# Nanobody mutations against a Pseudomonas acyltransferase

The target was an acyltransferase from Pseudomonas, possibly a single domain of it. The site spanned a series of strands, their adjoining loops and the helical N-terminal region.

Target sequence: MRALEDIFNISNGVNMGALDVKDTGLNNFVQTEGVKLAGNNIVEMSGQNNRLIIAPGVTLKGVVIKISANNSTVILEAGVRFSGHILVKHGFENSVSIGADTTVGGARIICSEGSSVTIGKDCMLSNGIEIRSTDSHPILNLIGERINPAANVVIGDHVWLAAHVSILKGARIGSNSIVGTRSVVSSSFQQGNEAIAGNPARIVRSGVTWDREHLG

Starting nanobody, 126 residues: QVQLQESGGGLVQAGGSLTLSCAVSGLTDFIRTMGWFRQAPGKEREFVAAIYSFGGLTYYTDSVKGRFTISRDNAKNTVFLQMNSLKPEDTAVYYCAADEAANLFKLRRPSFYEYWGQGTQVTVSS

This is the structural model for those sequences.
């Protein structure tokens, strides 16, 4: 049995169109045919058995994607527009996925330690966004045991993250919700249709949704 | 909370066909991977097929390739397993499973999936 059923040799899956992928790892798979590019884009893979799948019609504008973990997956679905950083560091079996038609003005996504970051479809993420499934460093109790394991981040469909929002490990945000400017979300708001704000974030209003249309 | 309910199991003669359905309800927005597993008497639960909700990527265990097809109807939040050319060895309880992660290397493992249905019996007589 092949270690990776979807493995393509690197010469078949790399650099379709204008996207340049620097792959110094082993058995990595890259599918980026039909991607639209603006600005400088850096894509580097140095681990092994990873998959980078970017659907046709995705727009990347000034991105940095670095996959230095192993057996890890990054998937950007059709219609996604992304600016910022996706950093999949160390360890095994990490995943980052962004659903169709989600737009990201500027985000830093950090995923490691076998955790996942999942963002649904038709979300609107502004700029200055930070999303972490990990604290990157251990917090230890006084007998030397780590107490801050990584935890998944889950964002539903049609979620609006306003500017400078931070989404921390273990956070869950239900569909149609809004997270107000400069909020820090570290807990679960799974019901959806909620306006959430503050540090730490709290529900400020239930039974709401939002629209992309500018008011003028 | 996500809830899964299988249907479509039953008794069928060897060479026959069945379609299993898995209805998905609750907080379905978060689900990225759906799978089918099966457990024969006295055996461990084994991977049958999986589908990634976006992009349509599908995976199958070797013994069912060419005979089984997994598919998803996103509008109805339903996943199907079309089983053709059934053999007595396919007799098992079939389970639907779901997870919020999209890691394509984990999808063959029962431990990857957070949500499970109750199972539906498929019996293939010789």
């Amino acid at each position: 049995m092949r270690a990776l059923e979807d493995i393509f040799n690197i010469s078949n899956g790399v650099n379709m169109g204008a996207l340049d992928v620097k792959d110094t790892g082993l058995n990595n798979f890259v599918q980026t045919e039909g991607v639209k590019l603006a600005g400088n884009n850096i894509v580097e893979m140095s681990g092994q058995n990873n998959r980078l799948i970017i659907a046709p019609g995705v727009t990347l504008k000034g991105v940095v994607i670095k996959i230095s973990a192993n057996n890890s997956t990054v998937i950007l679905e059709a219609g996604v527009r992304f600016s910022g950083h996706i950093l999949v560091k160390h360890g095994f079996e990490n995943s980052v996925s962004i659903g169709a038609d989600t737009t990201v003005g500027g985000a830093r996504i950090i995923c490691s330690e076998g955790s996942s970051v999942t963002i649904g479809k038709d979300c609107m993420l502004s700029n200055g966004i930070e999303i972490r499934s990990t604290d990157s460093h251990p917090i230890l109790n006084l007998i030397g045991e780590r107490i801050n394991p990584a935890a998944n981040v889950v964002i539903g469909d049609h979620v609006w993250l306003a500017a400078h929002v931070s989404i921390l490990k273990g956070a869950r945000i239900g569909s149609n919700s809004i997270v107000g400017t400069r909020s820090v979300v570290s807990s679960s708001f799974q019901q959806g249709n909620e306006a959430i704000a503050g540090n730490p974030a709290r529900i400020v209003r239930s039974g709401v949704t939002w629209d992309r249309e500018h008011l003028g | 909370q996500v809830q899964l309910q299988e249907s479509g199991g039953g008794l069928v003669q060897a060479g026959g066909s069945l379609t299993l359905s898995c209805a998905v309800s609750g907080l379905t927005d978060f689900i990225r991977t759906m799978g089918w597993f099966r457990q024969a008497p006295g055996k461990e639960r084994e991977f049958v097929a999986a589908i990634y909700s976006f992009g349509g990527l599908t995976y199958y265990t070797d013994s069912v390739k060419g005979r089984f097809t997994i598919s998803r109807d996103n509008a109805k939040n339903t996943v199907f397993l079309q089983m053709n050319s059934l053999k007595p060895e396919d007799t098992a309880v079939y389970y639907c499973a779901a997870d919020e992660a999209a890691n394509l290397f984990k999808l063959r493992r029962p431990s990857f999936y957070e949500y499970w249905g109750q199972g539906t019996q498929v019996t293939v007589s010789s």

Numbering ran sequentially along each chain rather than by an antibody scheme. All structures were modelled, and their effects on binding were predicted rather than measured. Each mutant was made from and compared with the reference, the best design up to that point.

## 1. Positions 55, 56 and 102

Glutamate in place of Gly55, aspartate in place of Gly56 and isoleucine in place of Ala102 scored above the starting design and were carried forward. The pose shifted, and Ile102 packed against target Ile75 and made a backbone hydrogen bond to target Ser95. Binder Phe54 gained target Ile53 and Ile75, while binder Tyr52 left Ile75. The new acids only grazed the target, so better hydrophobic packing was a plausible cause.

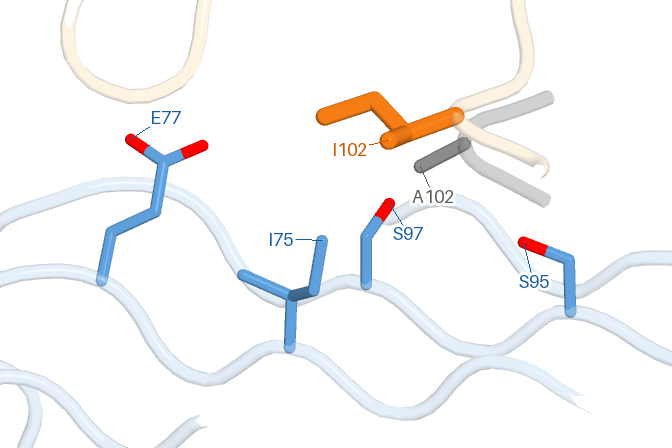
Isoleucine in place of Ala102 near target Ile75 and Ser95, with the old side chain gray, the new one orange and target residues blue. In every panel, a dashed line is a polar contact in that particular model; the text counts only contacts that most of the models share.

## 2. Positions 57, 100 and 104

Isoleucine in place of both Leu57 and Glu100, with phenylalanine in place of Leu104, was disfavored by the calculation. Ile100 lacked glutamate's salt bridge to target Arg172, and Ile57 lost target Arg2. Leu104 had touched target Leu4, Phe8, Arg51 and Thr73, whereas phenylalanine, perhaps too bulky, kept only Arg51.

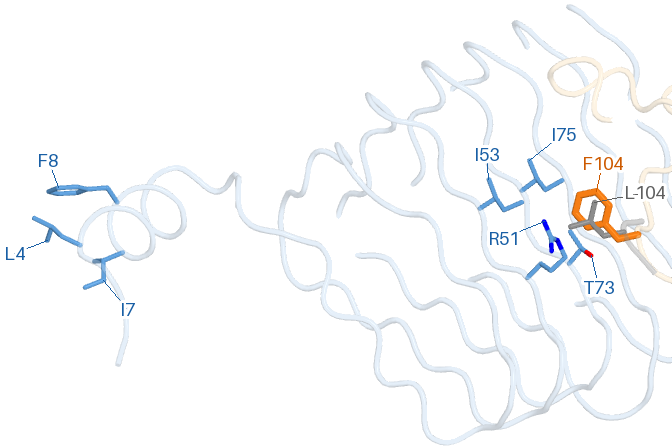
Phenylalanine in place of Leu104, with target Leu4, Phe8, Arg51 and Thr73.

## 3. Positions 53, 99 and 114

With aspartate in place of Ser53, alanine in place of Asp99 and aspartate in place of Glu114, the mutant scored above the reference and replaced it. Asp53 in CDR2 formed a salt bridge with target Lys121, where serine had had no lasting partner. That pairing may have helped, although the two CDR3 mutations, which made no stable contact, were not tested separately.

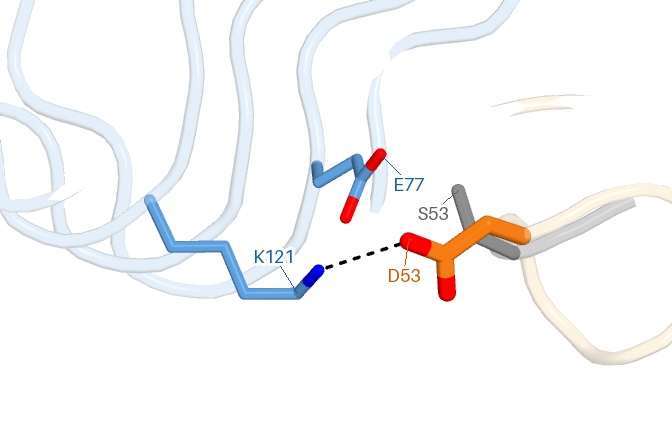
Aspartate in place of Ser53, with target Glu77 and Lys121.

## 4. Positions 54, 57 and 104

Leucine in place of Phe54, isoleucine in place of Leu57 and asparagine in place of Leu104 scored far below the reference. In a shifted pose, Leu54 lost target Ile53 and Ile75, Ile57 lost target Arg2 and Ile7, and polar Asn104 retained only target Arg51. Uncovering so much hydrophobic surface probably explained the drop.

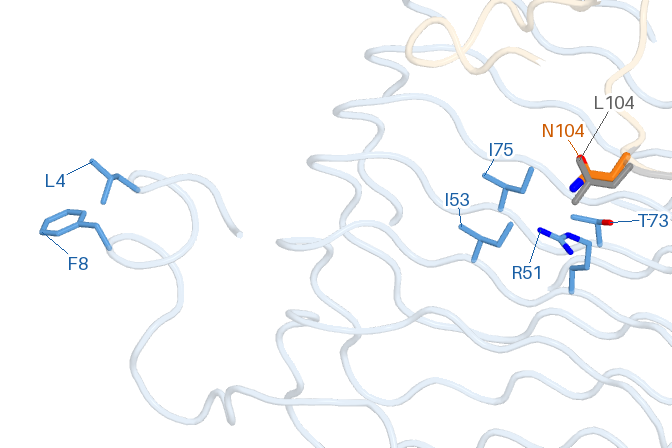
Asparagine in place of Leu104, with target Leu4, Phe8, Arg51 and Thr73.

## 5. Positions 29, 32 and 51

Asparagine in place of Asp29, proline in place of Arg32 and tyrosine in place of Ile51 were together disfavored. The CDR1 mutations removed like charges near target Asp157 and Lys121, but Pro32 lost target Thr118, and Tyr51 lost target Met1. Binder Leu27 and Phe30 also shed contacts, suggesting that disturbed loop packing outweighed any electrostatic relief.

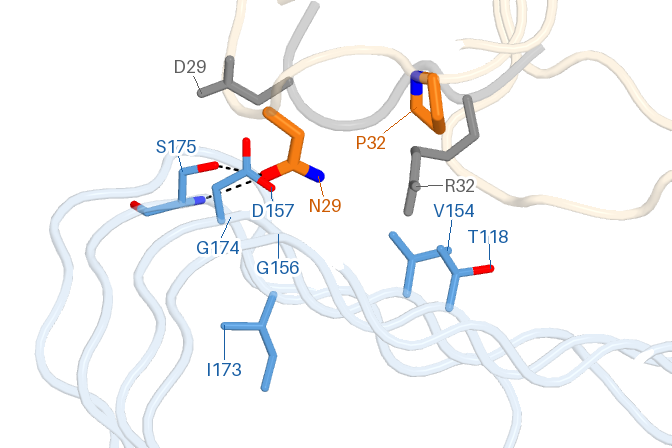
Asparagine in place of Asp29 and proline in place of Arg32, with target Thr118, Asp157 and Ser175.

## 6. Positions 32, 57 and 105

A mutant with lysine in place of Arg32, isoleucine in place of Leu57 and arginine in place of Phe105 was strongly disfavored. Phe105 had rested against target Phe8, Arg51, Asn71 and Ser72. Arginine kept Asn71 but otherwise turned to target Asn49 and Glu93, possibly repelled by Arg51. Ile57 lost contact too, and a new salt bridge from Lys32 to target Asp157 did not compensate.

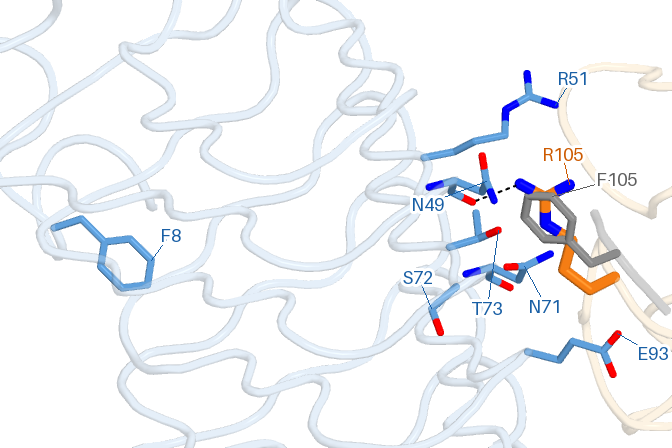
Arginine in place of Phe105, with target Phe8, Arg51, Asn71 and Glu93.

## 7. Position 57

Serine in place of Leu57 scored about level with the reference and was not kept. The small polar side chain gave up packing against target Arg2 and Ile7, and binder Asp53 lost its salt bridge. Either these contacts mattered little, or new packing by binder Phe30 and Phe54 offset them.

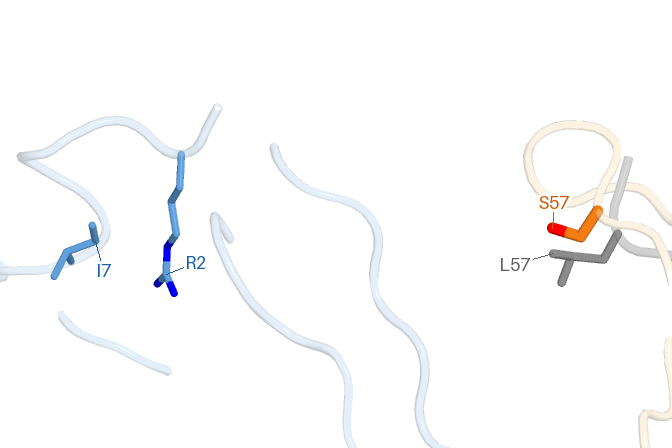
Serine in place of Leu57, with target Arg2 and Ile7.

## 8. Position 52

Leucine in place of Tyr52 was favored by the calculation and entered the reference. Tyrosine had leaned on target Leu4, whereas leucine made no persistent contact. Nearby, binder Phe54 reached target Phe8, binder Tyr60 met target Met1, and binder Thr58 traded target Met1 and Leu4 for hydrogen bonding to the backbone of target Arg2. The smaller side chain seemed to act indirectly, letting CDR2 settle differently.

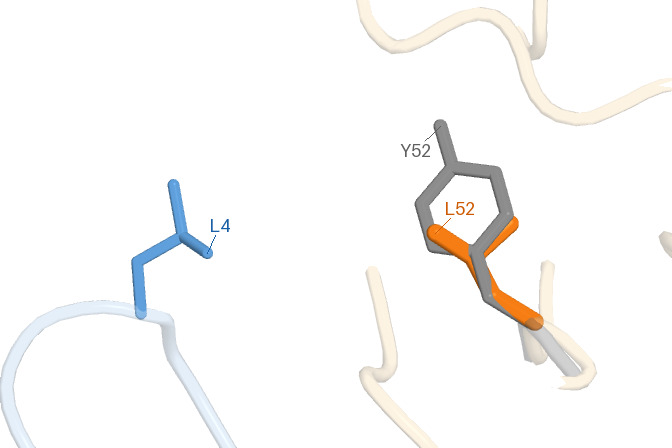
Leucine in place of Tyr52, with target Leu4.

## 9. Position 57

Isoleucine in place of Leu57 made no appreciable difference, and the reference stood. Both isomers packed against target Ala3, Leu4 and Ile7, consistent with their similar size and hydrophobicity. This hinted that other mutations drove the earlier drops involving Ile57, although those mutants still carried Tyr52.

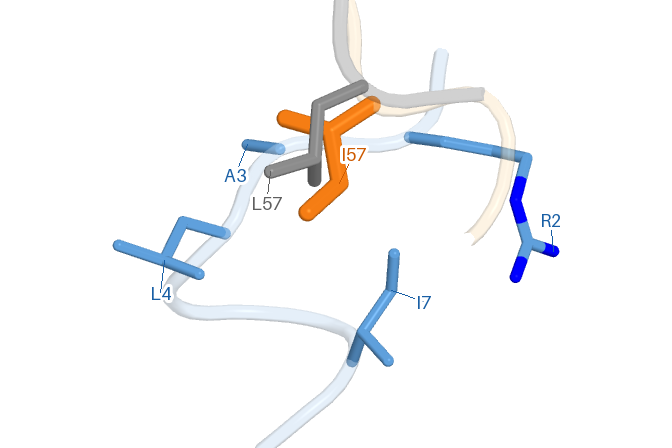
Isoleucine in place of Leu57, with target Ala3, Leu4 and Ile7.

## 10. Positions 32, 57 and 115

Glutamine in place of Arg32, tyrosine in place of Leu57 and valine in place of Tyr115 scored far below the reference. Arg32 by now formed a salt bridge with target Asp157, which neutral glutamine could not. Tyr57 lost target Ala3, and the contacts gained with Leu52 disappeared, perhaps because the ring crowded CDR2. Tyr115 had only brushed target Arg172.

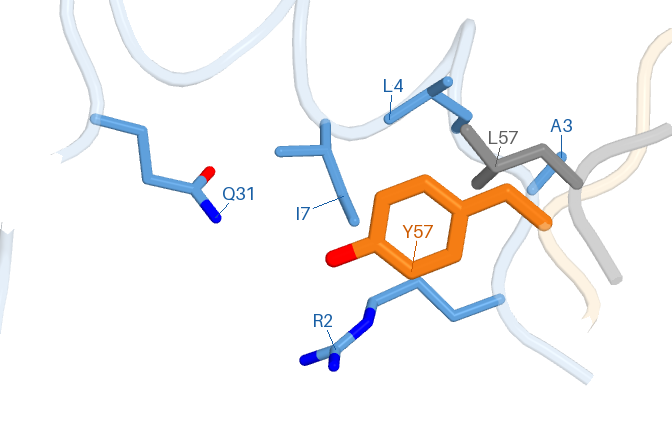
Tyrosine in place of Leu57, with target Ala3, Leu4 and Ile7.

## 11. Positions 32, 102 and 112

Combining lysine in place of Arg32, alanine in place of Ile102 and asparagine in place of Phe112 was disfavored. Lys32 still touched target Thr118 but lacked the bridge to target Asp157. Ala102 kept its backbone hydrogen bond, and neither residue at 112 engaged the target. The contacts gained with Leu52 vanished again, and no single mutation could be blamed.

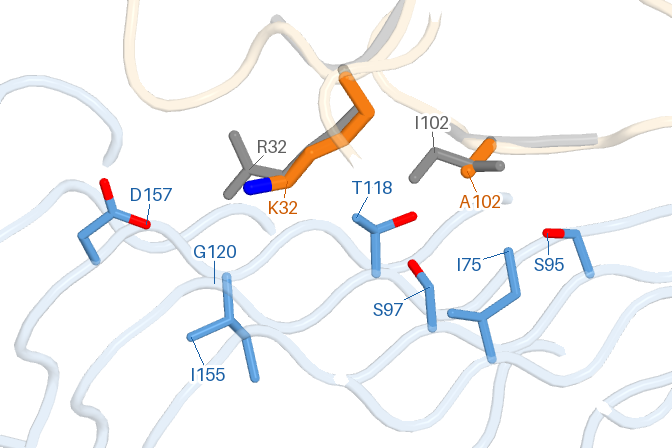
Lysine in place of Arg32 and alanine in place of Ile102, with target Ser95, Thr118 and Asp157.

## 12. Position 27

With isoleucine in place of Leu27, the mutant roughly tied with the reference and was set aside. Either side chain lay against target Gln190, suggesting that branching mattered little at this CDR1 position.

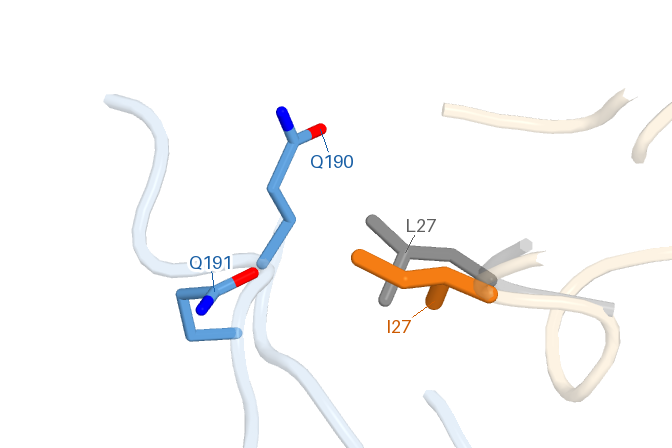
Isoleucine in place of Leu27, with target Gln190 and Gln191.

## 13. Positions 27, 54 and 56

Valine in place of Leu27, proline in place of Phe54 and isoleucine in place of Asp56 were heavily disfavored. Pro54 kept target Glu77 but lost target Phe8, Ile53 and Ile75, while binder Leu57 came away from target Leu4 and Ile7. The shorter Val27 scarcely reached target Gln190, and Ile56 found no partner. Lost CDR2 packing was the likeliest cause.

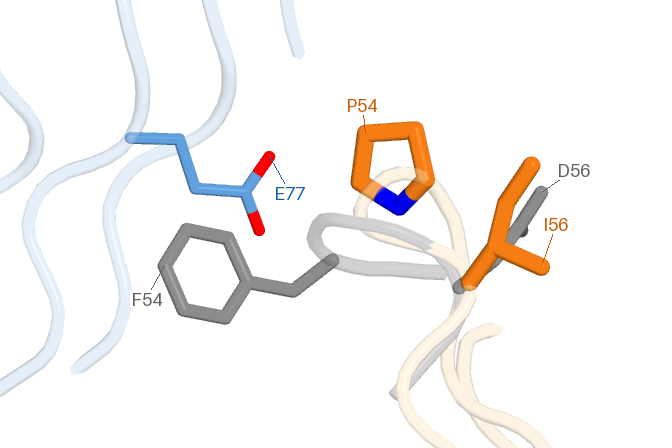
Proline in place of Phe54 and isoleucine in place of Asp56, with target Glu77 and the old binder overlaid on the new pose.

## 14. Positions 27, 57 and 106

Isoleucine in place of Leu27, aspartate in place of Leu57 and asparagine in place of Lys106 scored far below the reference. Asp57 lost target Ala3, Leu4 and Ile7, a patch poorly suited to a carboxylate. Asn106 still touched target Glu93 but lacked lysine's complementary charge and its hydrogen bond to the backbone of target Gly114. Since Ile27 alone had been neutral, these two mutations were the likelier causes.

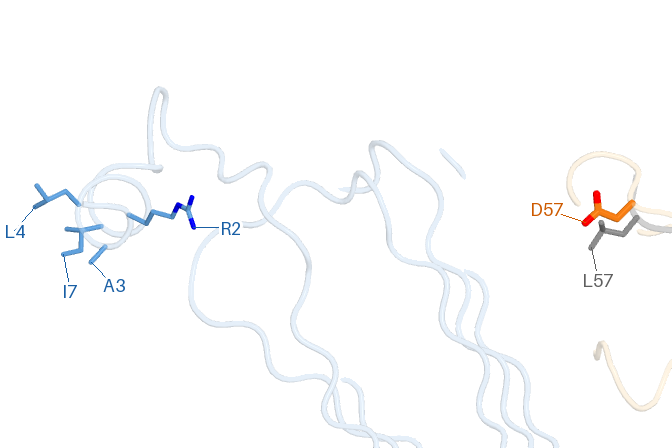
Aspartate in place of Leu57, with target Ala3, Leu4 and Ile7.

## The resulting design

Mutant 8 was the best overall, scoring far above the start with a confidently predicted interface. Its mutations were Leu52, Asp53, Glu55, Asp56, Ala99, Ile102 and Asp114.

Final sequence: QVQLQESGGGLVQAGGSLTLSCAVSGLTDFIRTMGWFRQAPGKEREFVAAILDFEDLTYYTDSVKGRFTISRDNAKNTVFLQMNSLKPEDTAVYYCAAAEAINLFKLRRPSFYDYWGQGTQVTVSS

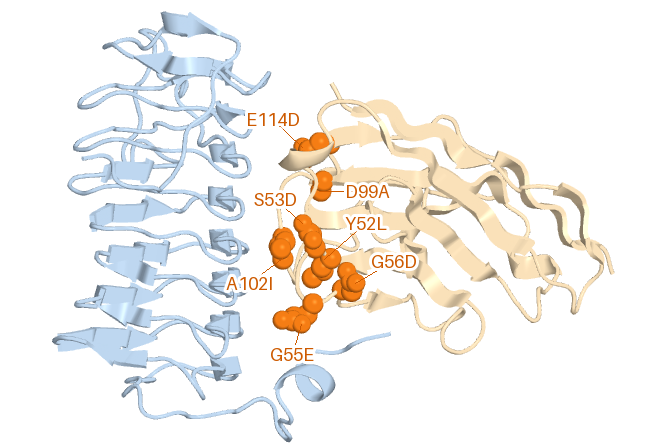
The final complex, with the target pale blue, the binder pale orange and side chains differing from the start as orange spheres.

## What the target wanted from a binder

The predictions favored hydrophobic packing from all three CDRs. Binder Phe54 covered target Phe8, Ile53 and Ile75, binder Leu104 and Phe105 lay against target Arg51, and binder Phe30, never varied, sat on target Val154 and Ile173. Complementary charges accompanied this packing: binder Arg32 with target Asp157, binder Glu100 with target Arg172, and binder Lys106 and Arg109 with target Glu93.

On the binder, leucine was favored over tyrosine at 52, and either leucine or isoleucine served at 27 and 57. The calculation disfavored mutants that removed the aromatic ring at 54 or 105, put phenylalanine or asparagine at 104, placed tyrosine or aspartate at 57, or neutralized 32, 100 or 106. Each of those cautions rested on combined mutations.